# A nanobody against PhnG, edit by edit

The starting design was a 124-residue nanobody lying across a helical face and a neighbouring strand of its target, the PhnG subunit of alpha-D-ribose 1-methylphosphonate 5-triphosphate synthase. All structures and outcomes here came from computation, not experiment.

Target sequence: MTSGEVHEQERRKAAMAVLAHASGEDIVRLMATSGLPLDAEMLRGPECGLVTVRGRIGGGGAPFNVGEASVTRATARVASGVVGHAYALGRDKEKARLAAIADALWQEPEHQETLEAKVLAPLRQGLDQARDVKRAETAATKVDFFTMVRGED

Starting nanobody, numbered sequentially along the chain: QVQLQESGGGLVQAGGSLRLSCTVSGRTFSTILSGWFRQAAGKGREFVAAMSSDGSKTYHTDSVKGRFTISKDSAKNTMYLQMNSLKPEDTAVYYCAHLASYSSGGSDYTYYNWGQGTQVTVSS

Predicted complex (target, then binder):
């Protein structure tokens, strides 16, 4: 994998982390009003499942099960055939649906700029404002991408 | 297939008012968000106003806040855009749109439905 490919994957993960931390209502509003082509076939979900949450005592101890959390996942194929994926903590199906579509659109050069300007930048600005109030630290906004999905029923 | 039909456009003097209507016909789908867009001659399509599926939340682009109001009559399957204090820069073709989801043949789809558009012309 080249340096350029690693940088592009890091940019994609960072962009999708903005969607993971944003409210579903804001994502629906901004995606729907962006003018982006949102037509898609859902190859998976949106569907809810449970994941095991694991932790460590003192940072160095053996991991143990803390409990279970709800996760919603989706996979979308947009009109170009590009496939996007998303996971969202909780049971917000429309958030996962639109985040998966956004992930696909982000991979398309002709749509990446619009997605950034109309969706990601406004969301990022809102997250920065919450952090400035000192109640939304980076640690409190754990990335959903590390949550393992288990026991799908 | 669902069809969206706009009406209520026309010619009006600056400062005047118009009410646009968008009527849904055909099969009703799960609407995620619905609203109005406009396209002035030689420009791209831009967002004007939108509402959530249950009508509890509305959104307006800054240039129309306080002048335009989006609403709906669920019994008539009709969405409205009340446009007051119209300005020449509001001149455009206005489109209603629905972002919707539906299931067909075991697959789930997301797509926009668009109307044909109605011309609004505001003279100075």
């Amino acid at each position: 994998m080249t340096s350029g490919e690693v940088h592009e994957q890091e940019r994609r993960k960072a962009a999708m982390a903005v969607l993971a931390h944003a409210s579903g209502e804001d994502i629906v509003r901004l995606m729907a009003t962006s003018g982006l082509p949102l037509d898609a076939e859902m190859l998976r979900g949106p569907e809810c499942g449970l994941v095991t949450v694991r932790g460590r005592i003192g940072g160095g101890g053996a991991p143990f099960n803390v409990g279970e959390a709800s996760v919603t996942r989706a996979t979308a194929r947009v009109a170009s055939g590009v496939v996007g994926h998303a996971y969202a903590l909780g049971r917000d199906k429309e958030k996962a649906r639109l985040a998966a579509i956004a992930d696909a659109l982000w991979q398309e050069p002709e749509h990446q700029e619009t997605l950034e300007a109309k969706v990601l930048a406004p969301l990022r600005q809102g997250l920065d404002q919450a952090r400035d109030v000192k109640r939304a630290e980076t640690a409190a906004t754990k990335v959903d991408f590390f949550t393992m999905v288990r026991g799908e029923d | 297939q669902v069809q969206l039909q706009e009406s209520g456009g026309g010619l009006v003097q600056a400062g005047g008012s118009l009410r646009l209507s968008c009527t849904v016909s055909g099969r009703t789908f799960s609407t995620i968000l619905s609203g109005w867009f406009r396209q002035a001659a030689g420009k791209g399509r831009e967002f004007v106003a939108a509402m959530s599926s249950d009508g509890s939340k509305t959104y307006h682009t800054d240039s129309v806040k306080g002048r335009f109001t989006i609403s709906k009559d669920s019994a008539k399957n009709t969405m409205y855009l009340q446009m007051n204090s119209l300005k020449p820069e509001d001149t455009a073709v206005y489109y209603c749109a629905h972002l919707a989801s539906y299931s067909s043949g075991g697959s789930d789809y997301t797509y926009y439905n668009w109307g044909q558009g109605t011309q609004v012309t505001v003279s100075s």

The binder's CDR3 ran alongside the strand, with Asp108 and Thr110 making backbone hydrogen bonds to target Met42 and Ala40. Binder Leu33, Phe37, Phe47 and Leu99 covered the helix around target Ala32 and Thr33, while CDR2 reached target Glu25 and Arg29.

## CDR1 and CDR3 across the site

The first mutant, L33Q, changed the CDR1 leucine resting on target Ala32. Predicted affinity fell sharply, and no reliable binding pose emerged. A polar amide probably made a poor partner for the alanine's methyl group.

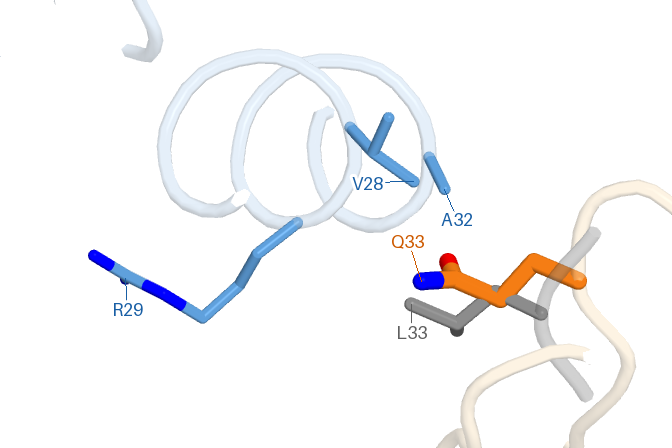
L33Q near target Val28, Arg29 and Ala32, with the old side chain gray, the new one orange and target residues blue. These views use one predicted model apiece and draw its polar contacts as dashes; the text goes by what most predictions agree on, which may be fewer bonds.

Y109G removed the CDR3 ring lying against target Glu41. This mutant came out far behind in the prediction and could not be placed with confidence. Glycine may have both sacrificed packing and loosened the segment pairing with the strand.

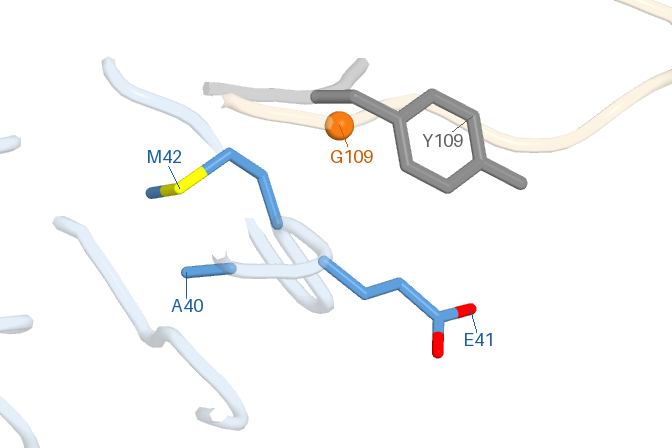
Y109G beside target Ala40, Glu41 and Met42.

S101W put tryptophan in place of a CDR3 serine that only grazed target Arg97. The modelled interaction got weaker. The pose was uncertain, so crowding by the indole is only a guess.

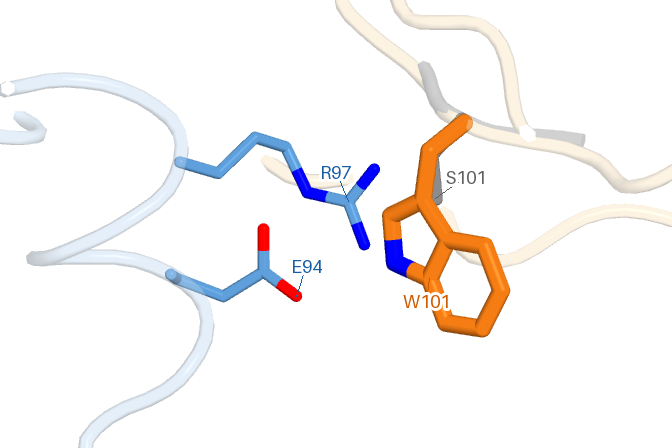
S101W near target Glu94 and Arg97.

Y112L replaced a CDR3 tyrosine that touched target Ala32 and Leu38 and hydrogen-bonded to the Ala32 backbone. Predicted affinity rose, and this mutant replaced the starting design as the baseline. Leu112 kept the Leu38 contact and made a backbone hydrogen bond to target Asp39, while binder Tyr59 gained packing against target Glu25. The smaller side chain may have let the binder settle more comfortably.

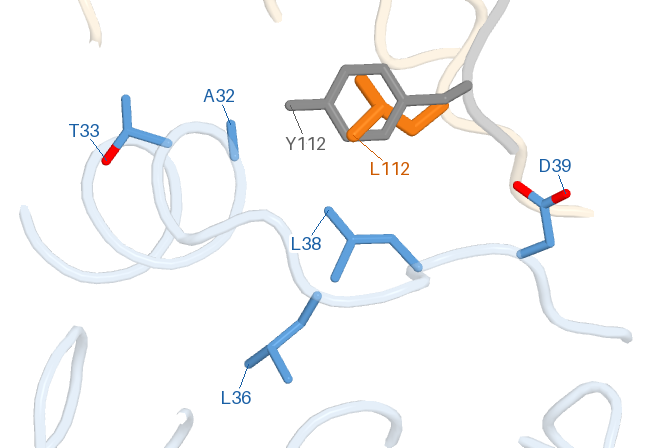
Y112L among target Ala32, Thr33, Leu36, Leu38 and Asp39.

## CDR2 and the strand edge

Y59W and S107T came together. In CDR2, Tyr59 had hydrogen-bonded to target Glu25 and leaned on both it and Arg29; in CDR3, Ser107 had scarcely reached target Glu41. The pair came out ahead in the prediction, and both edits joined the baseline. Trp59 lost the hydrogen bond but stayed against Arg29, and Thr107 now rested on Glu41. Either the broader ring or the added methyl could have helped.

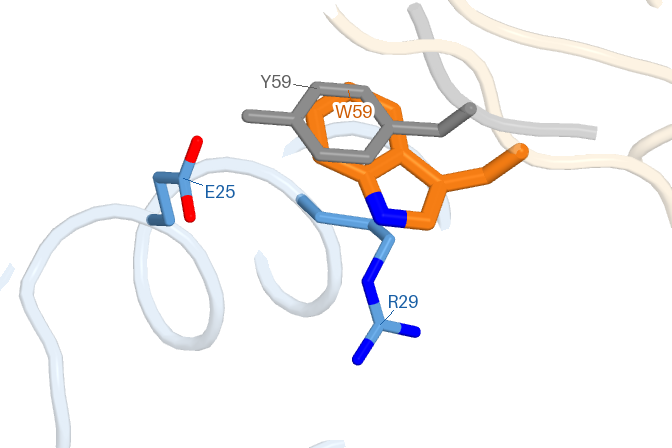
Y59W beside target Glu25 and Arg29.

L112Y restored tyrosine where the baseline's leucine made a backbone hydrogen bond to target Asp39. This mutant was expected to be a weaker binder. Yet Tyr112 kept that bond and recovered its original contacts with target Ala32 and Leu38, so the contacts did not explain the preference for leucine.

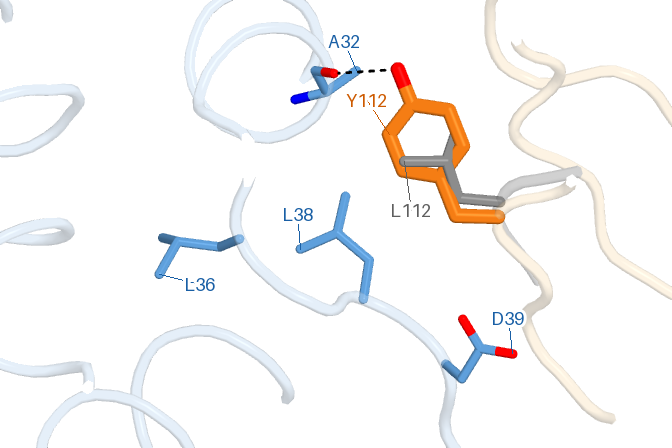
L112Y among target Ala32, Leu36, Leu38 and Asp39.

Next door, Y111W enlarged the binder ring that lay on target Asp39. Predicted affinity fell. Trp111 touched the same aspartate and found no new partner, suggesting that extra bulk offered little beside this charged loop residue.

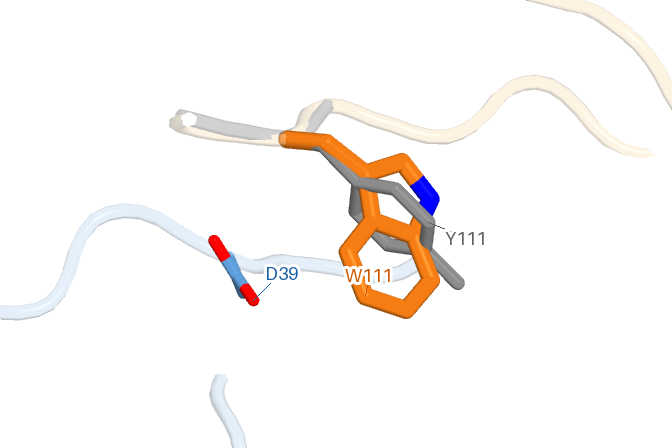
Y111W beside target Asp39.

## Around target Arg97

T110V swapped a hydroxyl for a methyl. Besides pairing with the strand, binder Thr110 had nestled against target Arg97 and Ile101 and hydrogen-bonded to the arginine. The modelled interaction got much weaker. Val110 preserved the packing and the backbone bond to Ala40 but lost the bond to Arg97. Because the two side chains are so alike in shape, the hydroxyl was very likely what mattered.

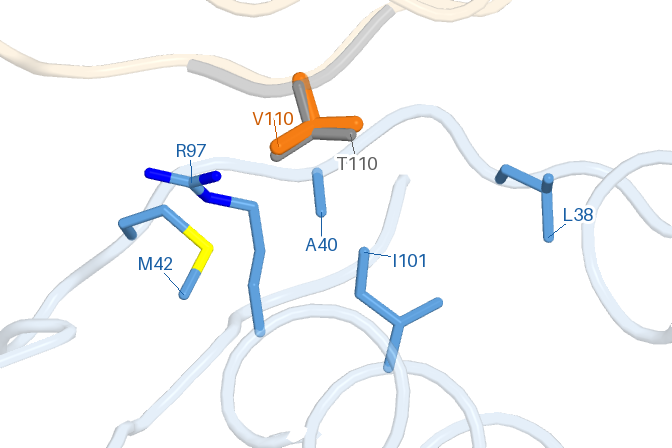
T110V among target Leu38, Ala40, Met42, Arg97 and Ile101.

D108T was combined with Y111F. Binder Asp108 had formed a salt bridge with target Arg97 and met Met42 through packing and a backbone bond, while binder Tyr111 lay on target Asp39. Predicted affinity fell steeply, leaving no trustworthy pose. Losing the charge opposite Arg97 was the likelier cause, although neither edit was tested alone.

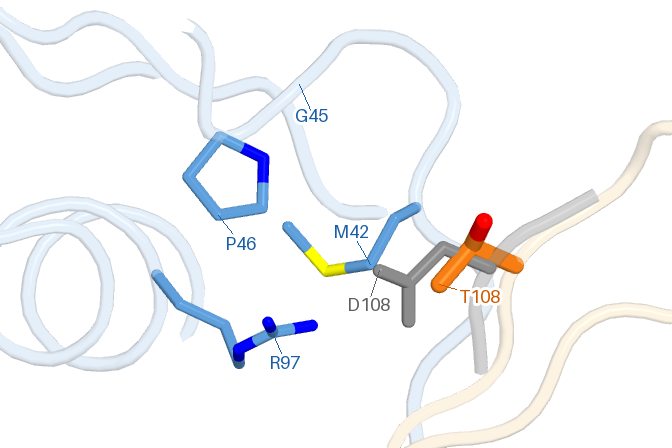
D108T near target Met42, Gly45, Pro46 and Arg97.

## The Ala32 helix and its flanks

L33R introduced a charge at the CDR1 leucine, which by then touched target Val28 as well as Ala32. The mutant came out far behind in the prediction, with no convincing placement. As with glutamine, this nonpolar patch seemed ill suited to a polar side chain, and nearby target Arg29 may have added repulsion.

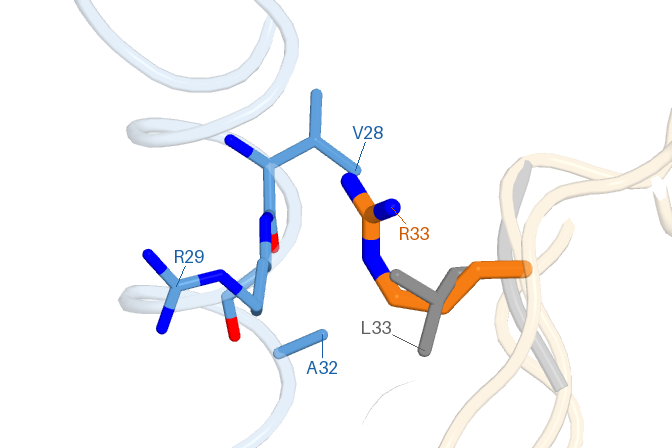
L33R laid onto the earlier design's pose, near target Val28, Arg29 and Ala32.

T107S and L112S trimmed two CDR3 residues, the threonine against target Glu41 and the leucine whose backbone bonded to target Asp39. The result was expected to be a much weaker binder, and its pose was unresolved. Since earlier baselines had accommodated Ser107, suspicion fell mainly on the loss of hydrophobic bulk at 112, though both edits could have contributed.

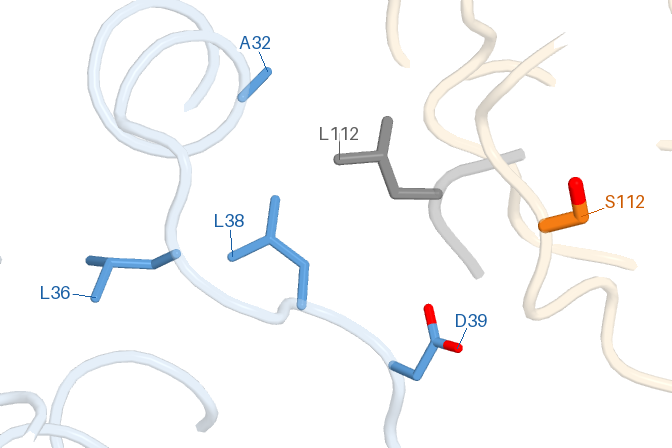
L112S laid onto the earlier design's pose, near target Ala32, Leu36, Leu38 and Asp39.

W59H and Y111F altered the binder rings resting on target Arg29 and Asp39, respectively. The modelled interaction became far weaker, and no dependable pose remained. Histidine may have covered too little of the arginine, but Y111F had now appeared in two poorly faring pairs and could not be assumed harmless.

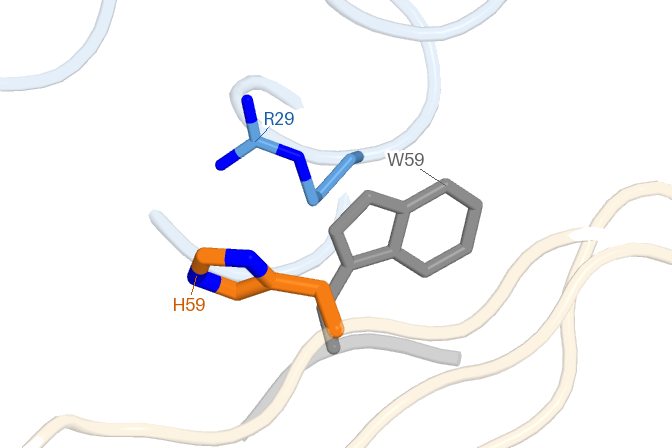
W59H beside target Arg29.

## The charged rim and target Leu38

Y111S removed the binder's ring from target Asp39 altogether. Predicted affinity rose, and the edit was carried into the baseline. Ser111 only brushed the aspartate, so its own contacts did not account for the gain. A small polar residue may have left its neighbours freer to seat themselves.

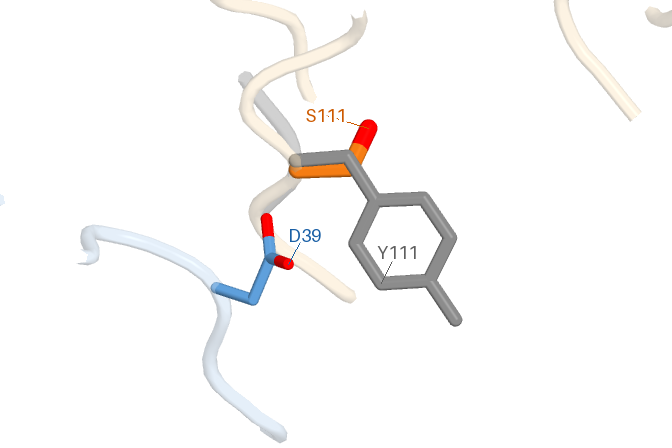
Y111S beside target Asp39.

W59R and Y109E exchanged two binder aromatics for charges. In this baseline, Trp59 lay against target Glu25 and Arg29, and Tyr109 against target Glu41. The prediction put this mutant far behind, without a clear pose. Each edit removed a ring and risked placing like charges together, so either could have been responsible.

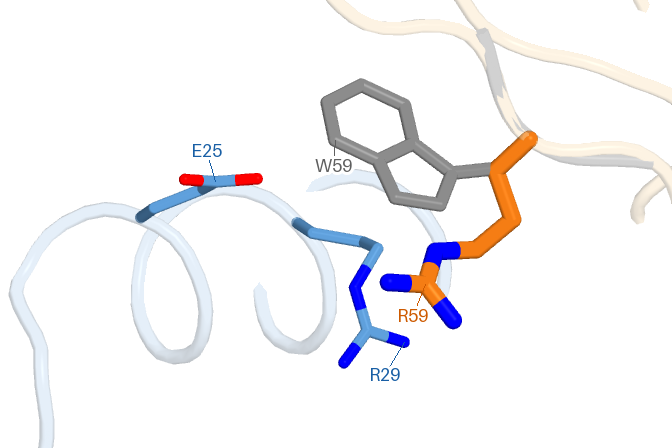
W59R laid onto the earlier design's pose, near target Glu25 and Arg29.

L99I and S111H changed the CDR3 leucine spanning target Ala32 and Leu38 and the serine skimming target Asp39. Predicted affinity fell a long way. His111 gained packing and a hydrogen bond with Asp39, while Ile99 kept Ala32 but lost Leu38. Branching nearer the backbone may have spoiled the hydrophobic fit at 99, although renewed bulk at 111 could also have cost something.

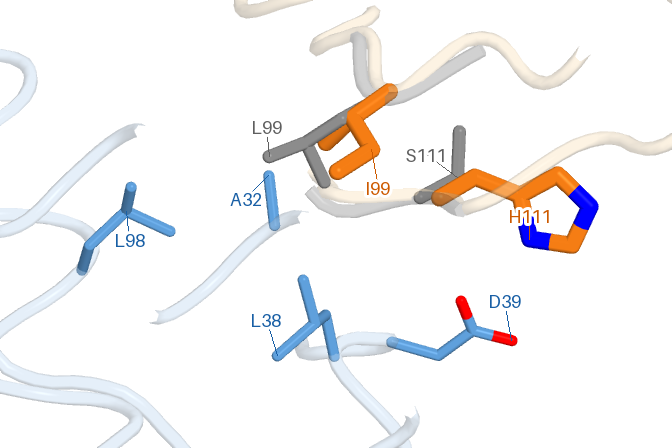
L99I and S111H among target Ala32, Leu38, Asp39 and Leu98.

## The whole interface

The best design carried Y59W, S107T, Y111S and Y112L. It had a confidently modelled interface and was expected to be a much stronger binder than the start.

Final sequence: QVQLQESGGGLVQAGGSLRLSCTVSGRTFSTILSGWFRQAAGKGREFVAAMSSDGSKTWHTDSVKGRFTISKDSAKNTMYLQMNSLKPEDTAVYYCAHLASYSSGGTDYTSLNWGQGTQVTVSS

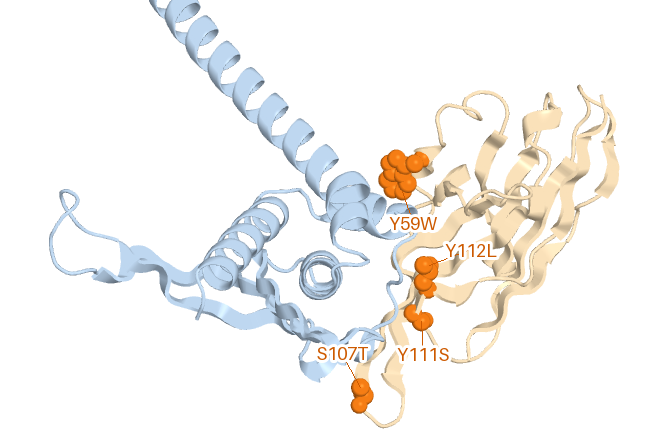
The final complex, with the target pale blue, the binder pale orange and side chains that differ from the start as orange spheres.

Against this face of PhnG, the predictions favored a CDR3 that paired with the strand and offered target Arg97 both a carboxylate, from Asp108, and a hydroxyl, from Thr110. They also favored binder leucines at 33, 99 and 112 over the nonpolar patch of target Val28, Ala32 and Leu38. At the rim, the preferred combination was binder Trp59 against target Glu25 and Arg29, binder Thr107 and Tyr109 against target Glu41, and a small serine at 111. The evidence at 59, 99, 107 and 108 came only from paired edits, and the contacts of binder Ile32, Phe37, Phe47 and Lys57 went untested.

The binder changes to avoid, by these predictions, were polar residues at 33, glycine at 109, loss of the hydroxyl at 110, and tryptophan at 101 or 111. Extra contacts alone were a poor guide: at both 111 and 112, tyrosine touched more of the target than the residue the predictions preferred.